Substitutions in a minibinder against a bacterial HepT-like domain-containing protein

The target is a HepT-like domain-containing protein from bacteria.

Target sequence: MDSGVKRKIEFEITQLDQLLSDAEPLLALCKIKVPDFVELSAAALCLHSFYNGVENILLLIVKQIDAEIPIGDKWHKKLLDRAFEQTNLRTAVFREDFKEKISEYLNFRHFVRHAYSFKLKWTEIEDLVVNMEEIWAVLKEELNLFMKNN

Starting binder sequence: QSAINFDRSFAFRRAGIKIMKLLVRHSRKQGSSSSTIRKIAESAFQLIIRLQAIMMELRREDDDDDDDDDDDDDDDEQ

Predicted complex (target, then binder):
């Protein structure tokens, strides 16, 4: 892998670390009480921002290594699907056993982007919010391994 | 080139989180007449989400990662 591409991925990882650090007091609160509407909205924004950052990293990889970007209505799903595929040019970015869990964050992203009115319920997003920091730790480890092997 | 776009994107995301954290803090202090605060929070959330999506689309279409290399004609939109 080109060292310039690797540095850009490392920068994005640092920015995601900072995002979650900035959100940490809110995330900690959500683990000990049911958030009210304003707190819930902030948590939902954090979920969206988190997946947006992961997706930025995946875009960087497919543009710079695969030299091909997904297009069309379902490009977000196509991009995520590529993260689990090995190609002639690279290993898989993430292990397949994370696909279902990561897809839940994409599904949330689709939900908030397509709803006419925003109607969040804590019970529907609780798992995503409570597990976000752990999921990021796993994905970051996978990204570091990916950069080492490619 | 691309470093400027990355900086602006993350500065905006962090600003969004900070705005929402301020709204949380204000809501707690007031206890709150909460209809106004709830409307502000919902509007801010929706605006930030839409701006993040726009920036992602621009990033997807931007070919700024090829600093020295101009073989960027891999657009599959044929």
């Amino acid at each position: 892998m080109d060292s310039g591409v690797k540095r850009k991925i490392e920068f994005e990882i640092t920015q995601l670390d900072q995002l979650l650090s900035d959100a940490e007091p809110l995330l900690a609160l959500c683990k000990i009480k049911v958030p009210d509407f304003v707190e819930l909205s902030a948590a939902a924004l954090c979920l969206h921002s988190f997946y947006n950052g992961v997706e930025n990293i995946l875009l960087l990889i497919v543009k710079q290594i695969d030299a091909e970007i997904p297009i069309g209505d379902k490009w977000h799903k196509k991009l995520l699907d590529r993260a689990f595929e090995q190609t002639n040019l690279r290993t898989a970015v993430f292990r397949e056993d994370f696909k279902e869990k990561i897809s839940e964050y994409l599904n949330f992203r689709h939900f908030v982007r397509h709803a006419y009115s925003f109607k969040l319920k804590w019970t529907e997003i609780e798992d995503l919010v409570v597990n976000m920091e752990e999921i990021w730790a796993v994905l970051k480890e996978e990204l570091n391994l990916f950069m080492k092997n490619n | 080139q691309s470093a400027i776009n990355f900086d602006r994107s993350f500065a905006f995301r962090r600003a969004g989180i900070k705005i929402m954290k301020l709204l949380v803090r204000h809501s707690r202090k007031q206890g709150s007449s909460s209809s106004t605060i709830r409307k502000i929070a919902e509007s801010a959330f929706q605006l930030i989400i839409r701006l993040q999506a726009i920036m992602m689309e621009l990033r997807r279409e931007d070919d700024d990662d090829d600093d020295d290399d101009d073989d960027d004609d891999d657009d599959d939109e044929q």

All structures and binding effects described here are computed predictions, not experimental measurements.

The first trial makes the substitution F6R in a loop near the binder's N-terminus, and predicted binding is unchanged. F6 rests against target K8 and F11, whereas the arginine gives up that packing and brings its positive charge near K8. Since neither change has an apparent cost, this position probably contributes little. The starting design remains the reference, the best design so far.

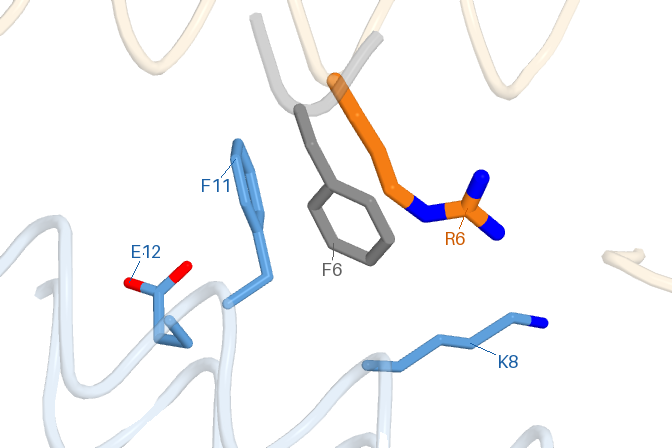
F6R beside target K8, F11 and E12, with the old side chain in gray, the new one in orange and target residues in blue. The close-ups each come from a single predicted structure, whose polar contacts are dashed; some don't hold up in repeat predictions, and the text doesn't count them.

Trial 2, R60W in the binder's second helix, underperforms in silico by a large margin. R60 lies against target L59, I69 and W75 and hydrogen bonds to the backbone of P70. Arginine suits such a site because it combines a flexible hydrocarbon stem with a polar tip, which a rigid indole is unlikely to mimic. The variant cannot be placed reliably on the target, so its contacts are unknown. R60 is retained.

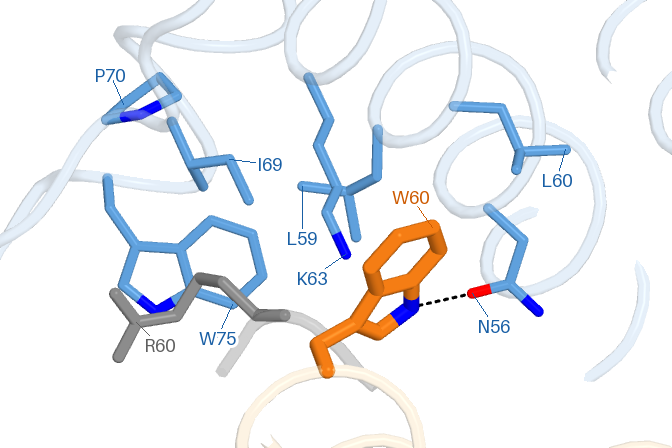
R60W with target L59, I69, P70 and W75 among the surrounding residues.

With Q52H in trial 3, predicted affinity is far lower. Q52, in the middle of the second helix, both packs against and hydrogen bonds to target H48 and S49. Histidine is also polar, but its ring may be unable to reproduce the reach and geometry of the glutamine amide. This variant also yields no dependable model of the complex, and the glutamine stays.

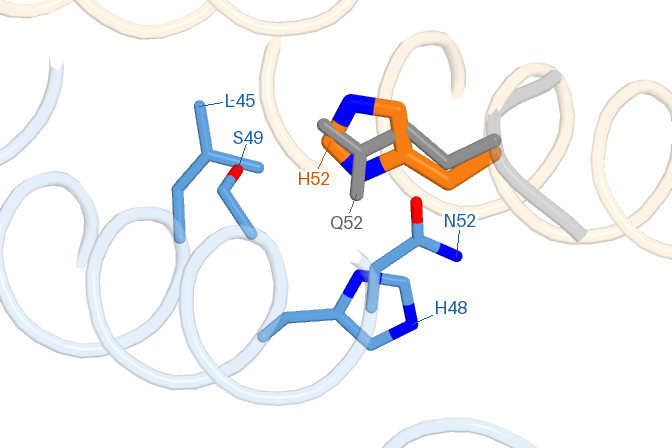
Q52H near target L45, H48, S49 and N52.

Trial 4 introduces I48F in the second helix, and predicted binding is improved. Both isoleucine and phenylalanine contact target L45, but the larger ring plausibly covers this nonpolar side chain more fully. The surroundings also adjust: binder M20 loses its contact with L45, and binder E42 comes to rest against target F118. The I48F design becomes the reference.

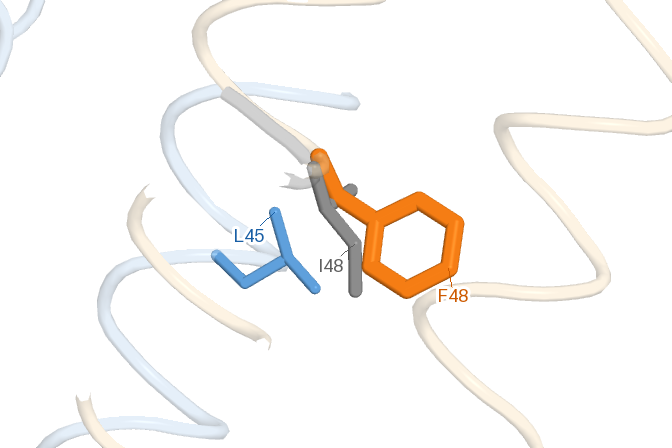
I48F next to target L45.

In trial 5, I17F in the first helix underperforms the reference in silico. I17 fits against a largely nonpolar patch formed by target L19, L45 and C46. The phenylalanine keeps L19 and C46 and extends to D22, A23, L26 and A42, but it leaves L45, and binder R13 loses contact with target L19. The ring touches more of the target yet seems to fit less well than the compact isoleucine, which is kept.

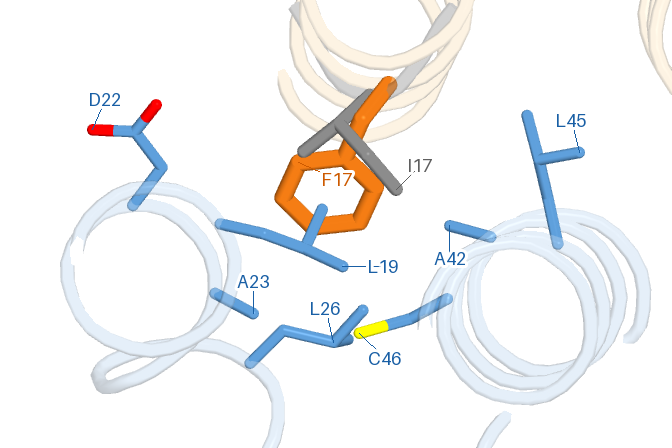
I17F among target L19, D22, A23, L26, A42, L45 and C46.

Predicted binding is sharply reduced by M56H in trial 6. M56, in the second helix, packs against target N52, E55, N56 and W75. The histidine forms hydrogen bonds to E55 and N56 and still meets W75, but no longer reaches N52. Binder R13 also loses its hydrogen bond to target N52 and its contact with L19, and binder R59 loses a backbone hydrogen bond to target K63. The new polar contacts apparently do not compensate for the disturbance around the ring, and the substitution is dropped.

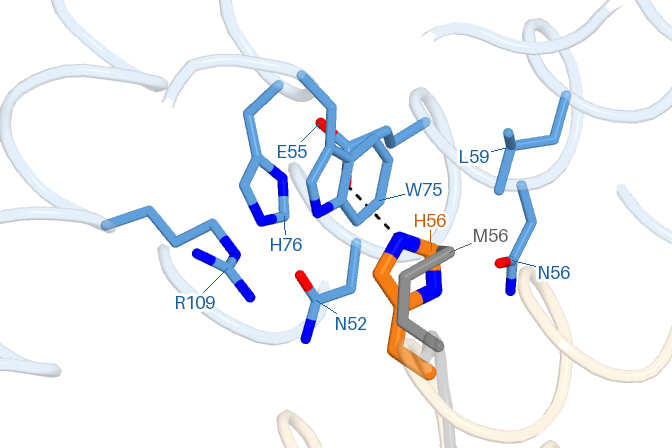
M56H with target N52, E55, N56 and W75 among the nearby residues.

Trial 7 tests A53D, one helical turn away, and predicted affinity is higher. A53 simply touches target R113, while the aspartate forms a salt bridge with target R109 and a hydrogen bond with H48. A short acidic side chain is a natural match for this basic area and probably accounts for the gain. In the binder's acidic tail, D67 also pairs with target K8, and D68 approaches the similarly charged target D2. The reference now carries I48F and A53D.

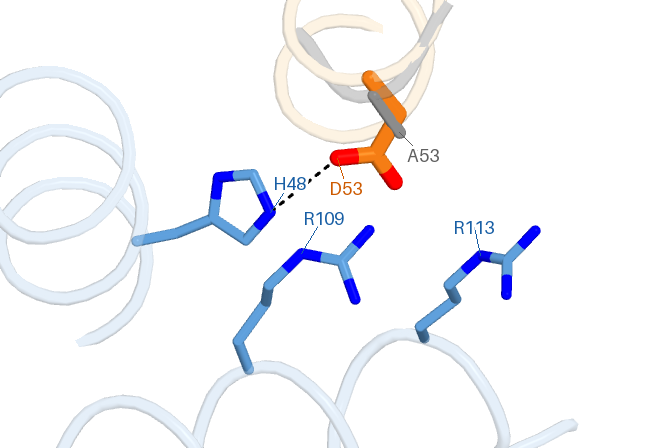
A53D facing target H48, R109 and R113.

Trial 8 applies M56H to this new reference, where it underperforms heavily in silico. The histidine again hydrogen bonds to target E55 and N56, this time keeping the methionine's contact with N52 but losing that with W75. Binder R13 once more loses its hydrogen bond to target N52, and binder R60 separates from target I69. The similar result in both backgrounds suggests that a polar ring fits this site poorly, even when it finds hydrogen bond partners. M56 stays.

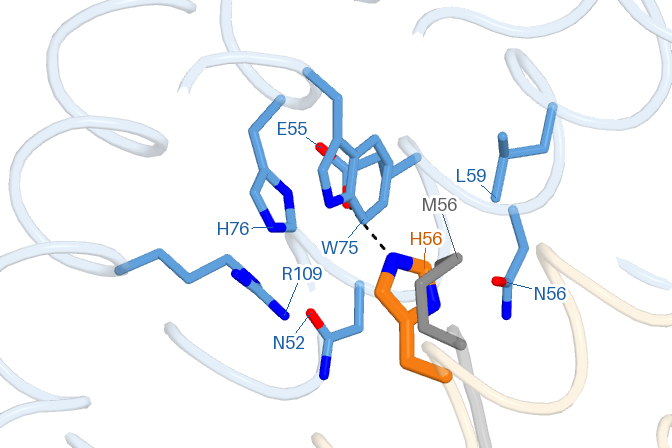
M56H in the A53D background, near target N52, E55, N56 and W75.

D62N, in trial 9, leaves predicted binding unchanged. Position 62 begins the acidic tail and forms a backbone hydrogen bond with target K63, which the asparagine preserves. A bond of this kind does not need the side chain's charge, consistent with the neutral result. The reference is not replaced.

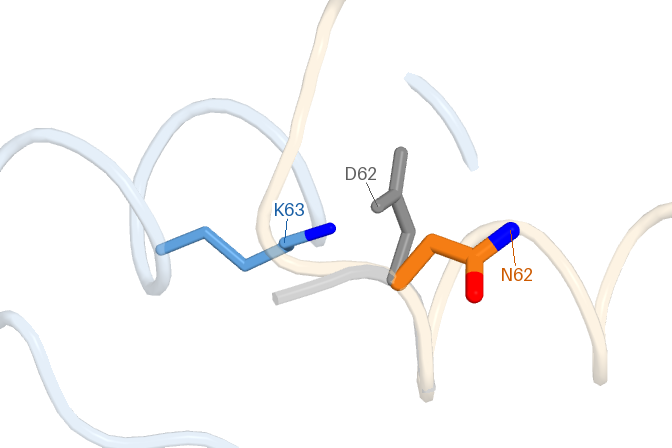
D62N beside target K63.

In trial 10, F48Y gives a lower predicted affinity. The tyrosine packs against target L45 as the phenylalanine does, so the added hydroxyl may be unwelcome in a nonpolar setting where it gains no hydrogen bond to the target. Farther away, binder R13 loses contact with target L19, and the tail's approaches to target K8 and D2 disappear. The phenylalanine is retained.

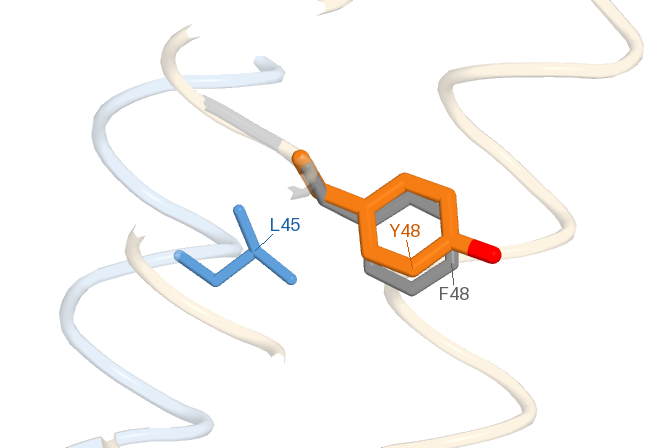
F48Y next to target L45.

Trial 11, D62V, performs on a par with the reference in silico. The aspartate's backbone hydrogen bond to target K63 is lost, and the valine makes no lasting contact with the target. The salt bridge between binder D67 and target K8 also goes, as does the like-charge pairing of binder D68 with target D2. These tail interactions appear to have little net value, and D62 is kept.

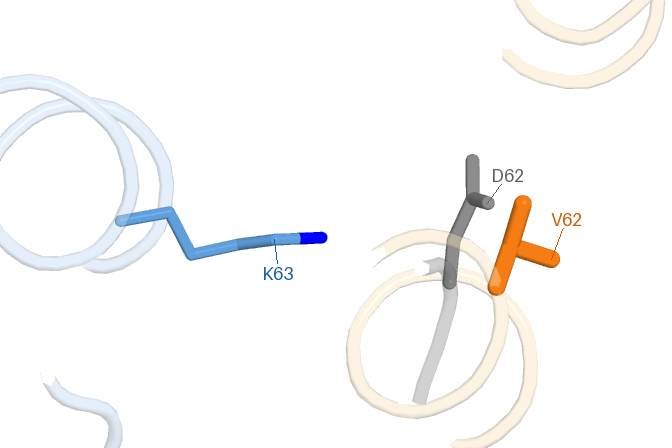
D62V beside target K63.

The charge reversal E57R in trial 12 reduces predicted binding. E57, in the second helix, only grazes target W75, so there is little direct contact to lose. The arginine, however, sits close to target R113, and repulsion between the positive charges is a likely cause. The tail's contacts are lost as well, but that happened without penalty in trial 11. The substitution is not carried forward.

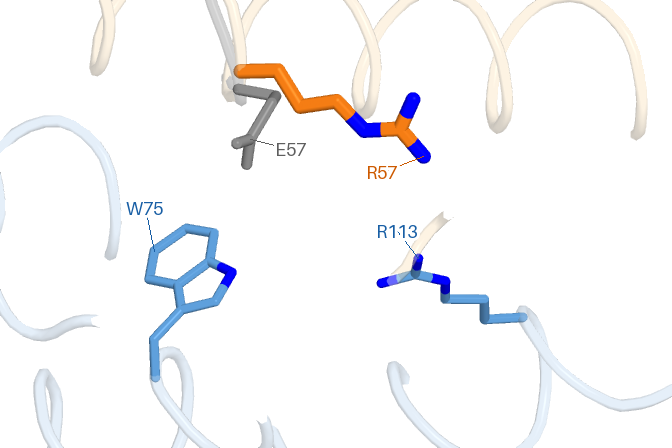
E57R with target W75 and R113.

Predicted affinity is essentially the same with I49V in trial 13. This second-helix position packs against target H48 and V112 with either side chain, so the methyl group that valine lacks appears dispensable. Binder F45 gains a contact with target S117, while the tail again parts from target K8 and D2. With no clear gain, I49 remains.

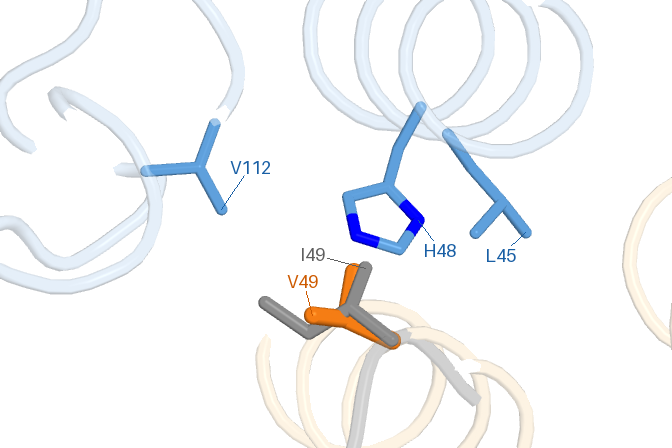
I49V near target L45, H48 and V112.

Trial 14 places D65M in the acidic tail, with no change in predicted binding. D65 hydrogen bonds to target Q64, whereas the methionine finds no stable partner. Binder R59 gains a salt bridge with target E12, and binder D68 moves away from target D2. Either these changes offset one another or each matters little, and the reference stands.

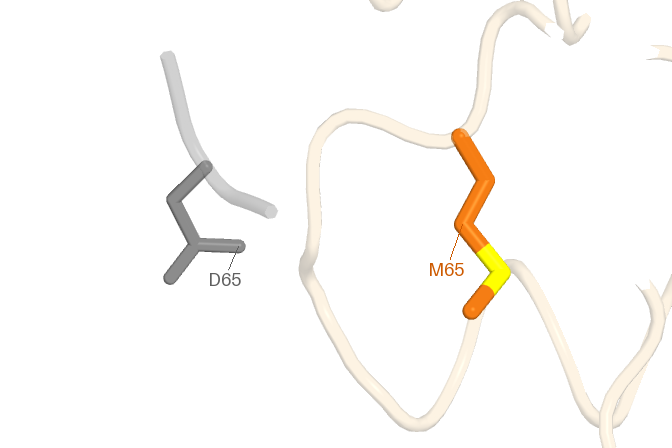
D65M with the old binder overlaid on the new pose and no target residue close enough to be shown.

In trial 15, S27G in the first helix lowers predicted affinity by a large amount. S27 makes only glancing contact with target D36 and V38, and the glycine has no lasting contact. Binder R13 also leaves target L19, and the tail leaves K8 and D2, but these losses do not readily explain so large an effect. Glycine tends to destabilize helices, so it may loosen the one that presents binder I17, M20 and V24 to the target. The serine is kept.

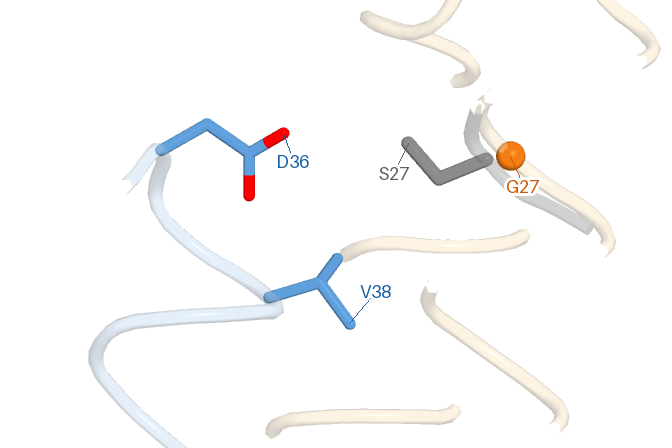
S27G near target D36 and V38.

D74G, in trial 16, matches the reference in silico. The position lies near the end of the acidic tail, and neither residue has a persistent contact with the target. Glycine is probably tolerated here because this stretch supports no part of the interface. The substitution is not adopted.

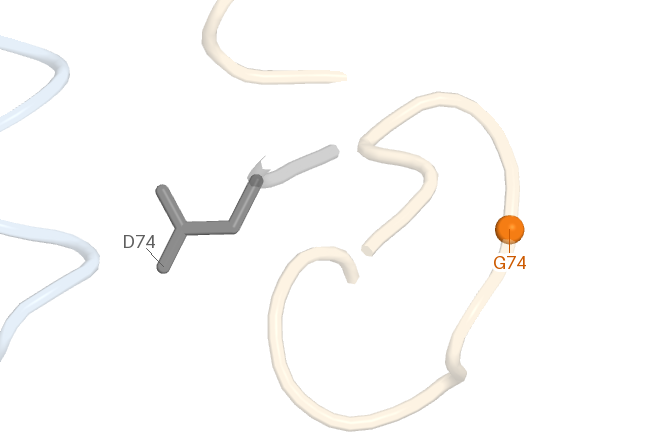
D74G with the old binder overlaid on the new pose and no target residue within drawing range.

Trial 17 makes the substitution M56L, which outperforms the reference in silico. The leucine keeps the methionine's packing against target E55, N56 and W75 but no longer touches N52. Binder Q52 now packs against target N52 and forms a backbone hydrogen bond with it, and binder R59 gains a salt bridge with target E12. Leucine is nonpolar, unlike histidine, and shorter than methionine, so it may fill the site while letting its neighbors settle closer. M56L joins I48F and A53D in the reference.

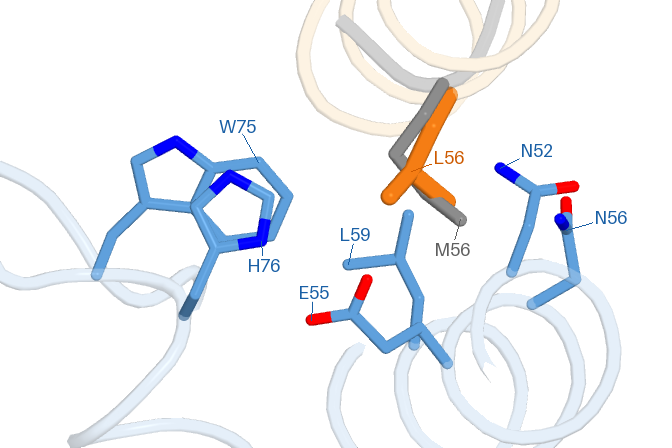
M56L with target N52, E55, N56 and W75 among the surrounding residues.

When D62V is made on this reference in trial 18, predicted binding is unchanged. Here the aspartate has no stable contact, and it is the valine that forms the backbone hydrogen bond to target K63, the reverse of trial 11. The bond thus comes and goes without evident consequence, and D62 stays.

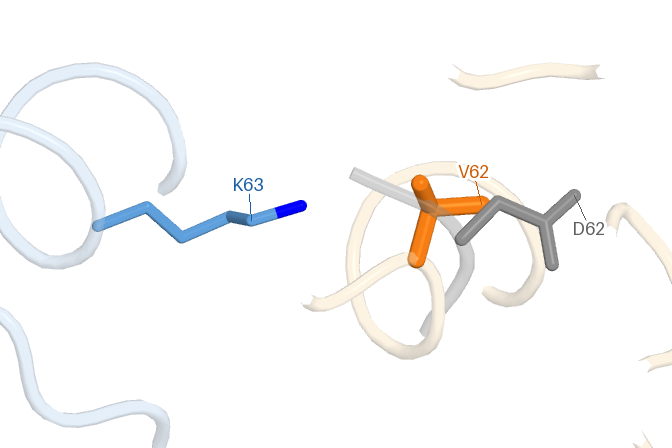
D62V in the M56L background, beside target K63.

Trial 19, F10Y in the first helix, yields about the same predicted affinity as the reference. The tyrosine preserves the phenylalanine's packing against target F11, E12 and Q15 and adds a hydrogen bond to E12, while binder E57 loses contact with target W75. In contrast to position 48, the hydroxyl finds a partner here, although the bond may do little more than replace one made to water. F10 is retained.

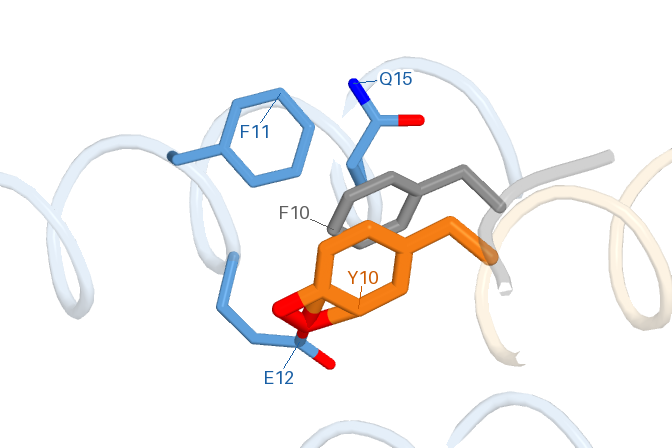
F10Y against target F11, E12 and Q15.

The best design overall is the one from trial 17, which carries I48F, A53D and M56L. Its predicted binding is greatly improved over that of the starting design, and its interface is modelled with confidence.

Final binder sequence: QSAINFDRSFAFRRAGIKIMKLLVRHSRKQGSSSSTIRKIAESAFQLFIRLQDIMLELRREDDDDDDDDDDDDDDDEQ

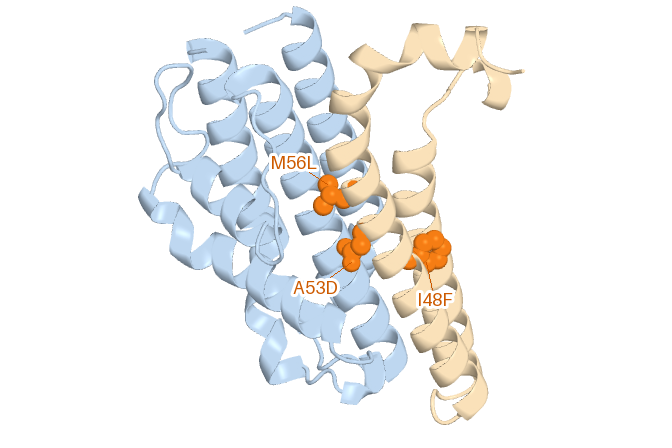
The final complex, with the target in pale blue, the binder in pale orange and the side chains that differ from the start as orange spheres.

The predictions favor a binder that covers the nonpolar surface around target L45 with well-fitted hydrophobic side chains. Phenylalanine is preferred to isoleucine or tyrosine at binder position 48, isoleucine is preferred to phenylalanine at 17, and either isoleucine or valine serves at 49. Binder M20, V24 and F45 extend this packing in the model, though they are not varied. At position 56, against target W75, leucine is favored over methionine and strongly over histidine.

The favored polar residues are glutamine at binder position 52 for target H48 and S49, aspartate at 53 for target R109 and H48, and arginine at 60 for the target's I69 and P70 loop. The predictions argue against histidine at 52, tryptophan at 60, a positive charge at 57 near target R113, and glycine at 27 in the first helix. The substitutions tried at binder positions 6 and 10 and in the acidic tail make little difference to predicted binding.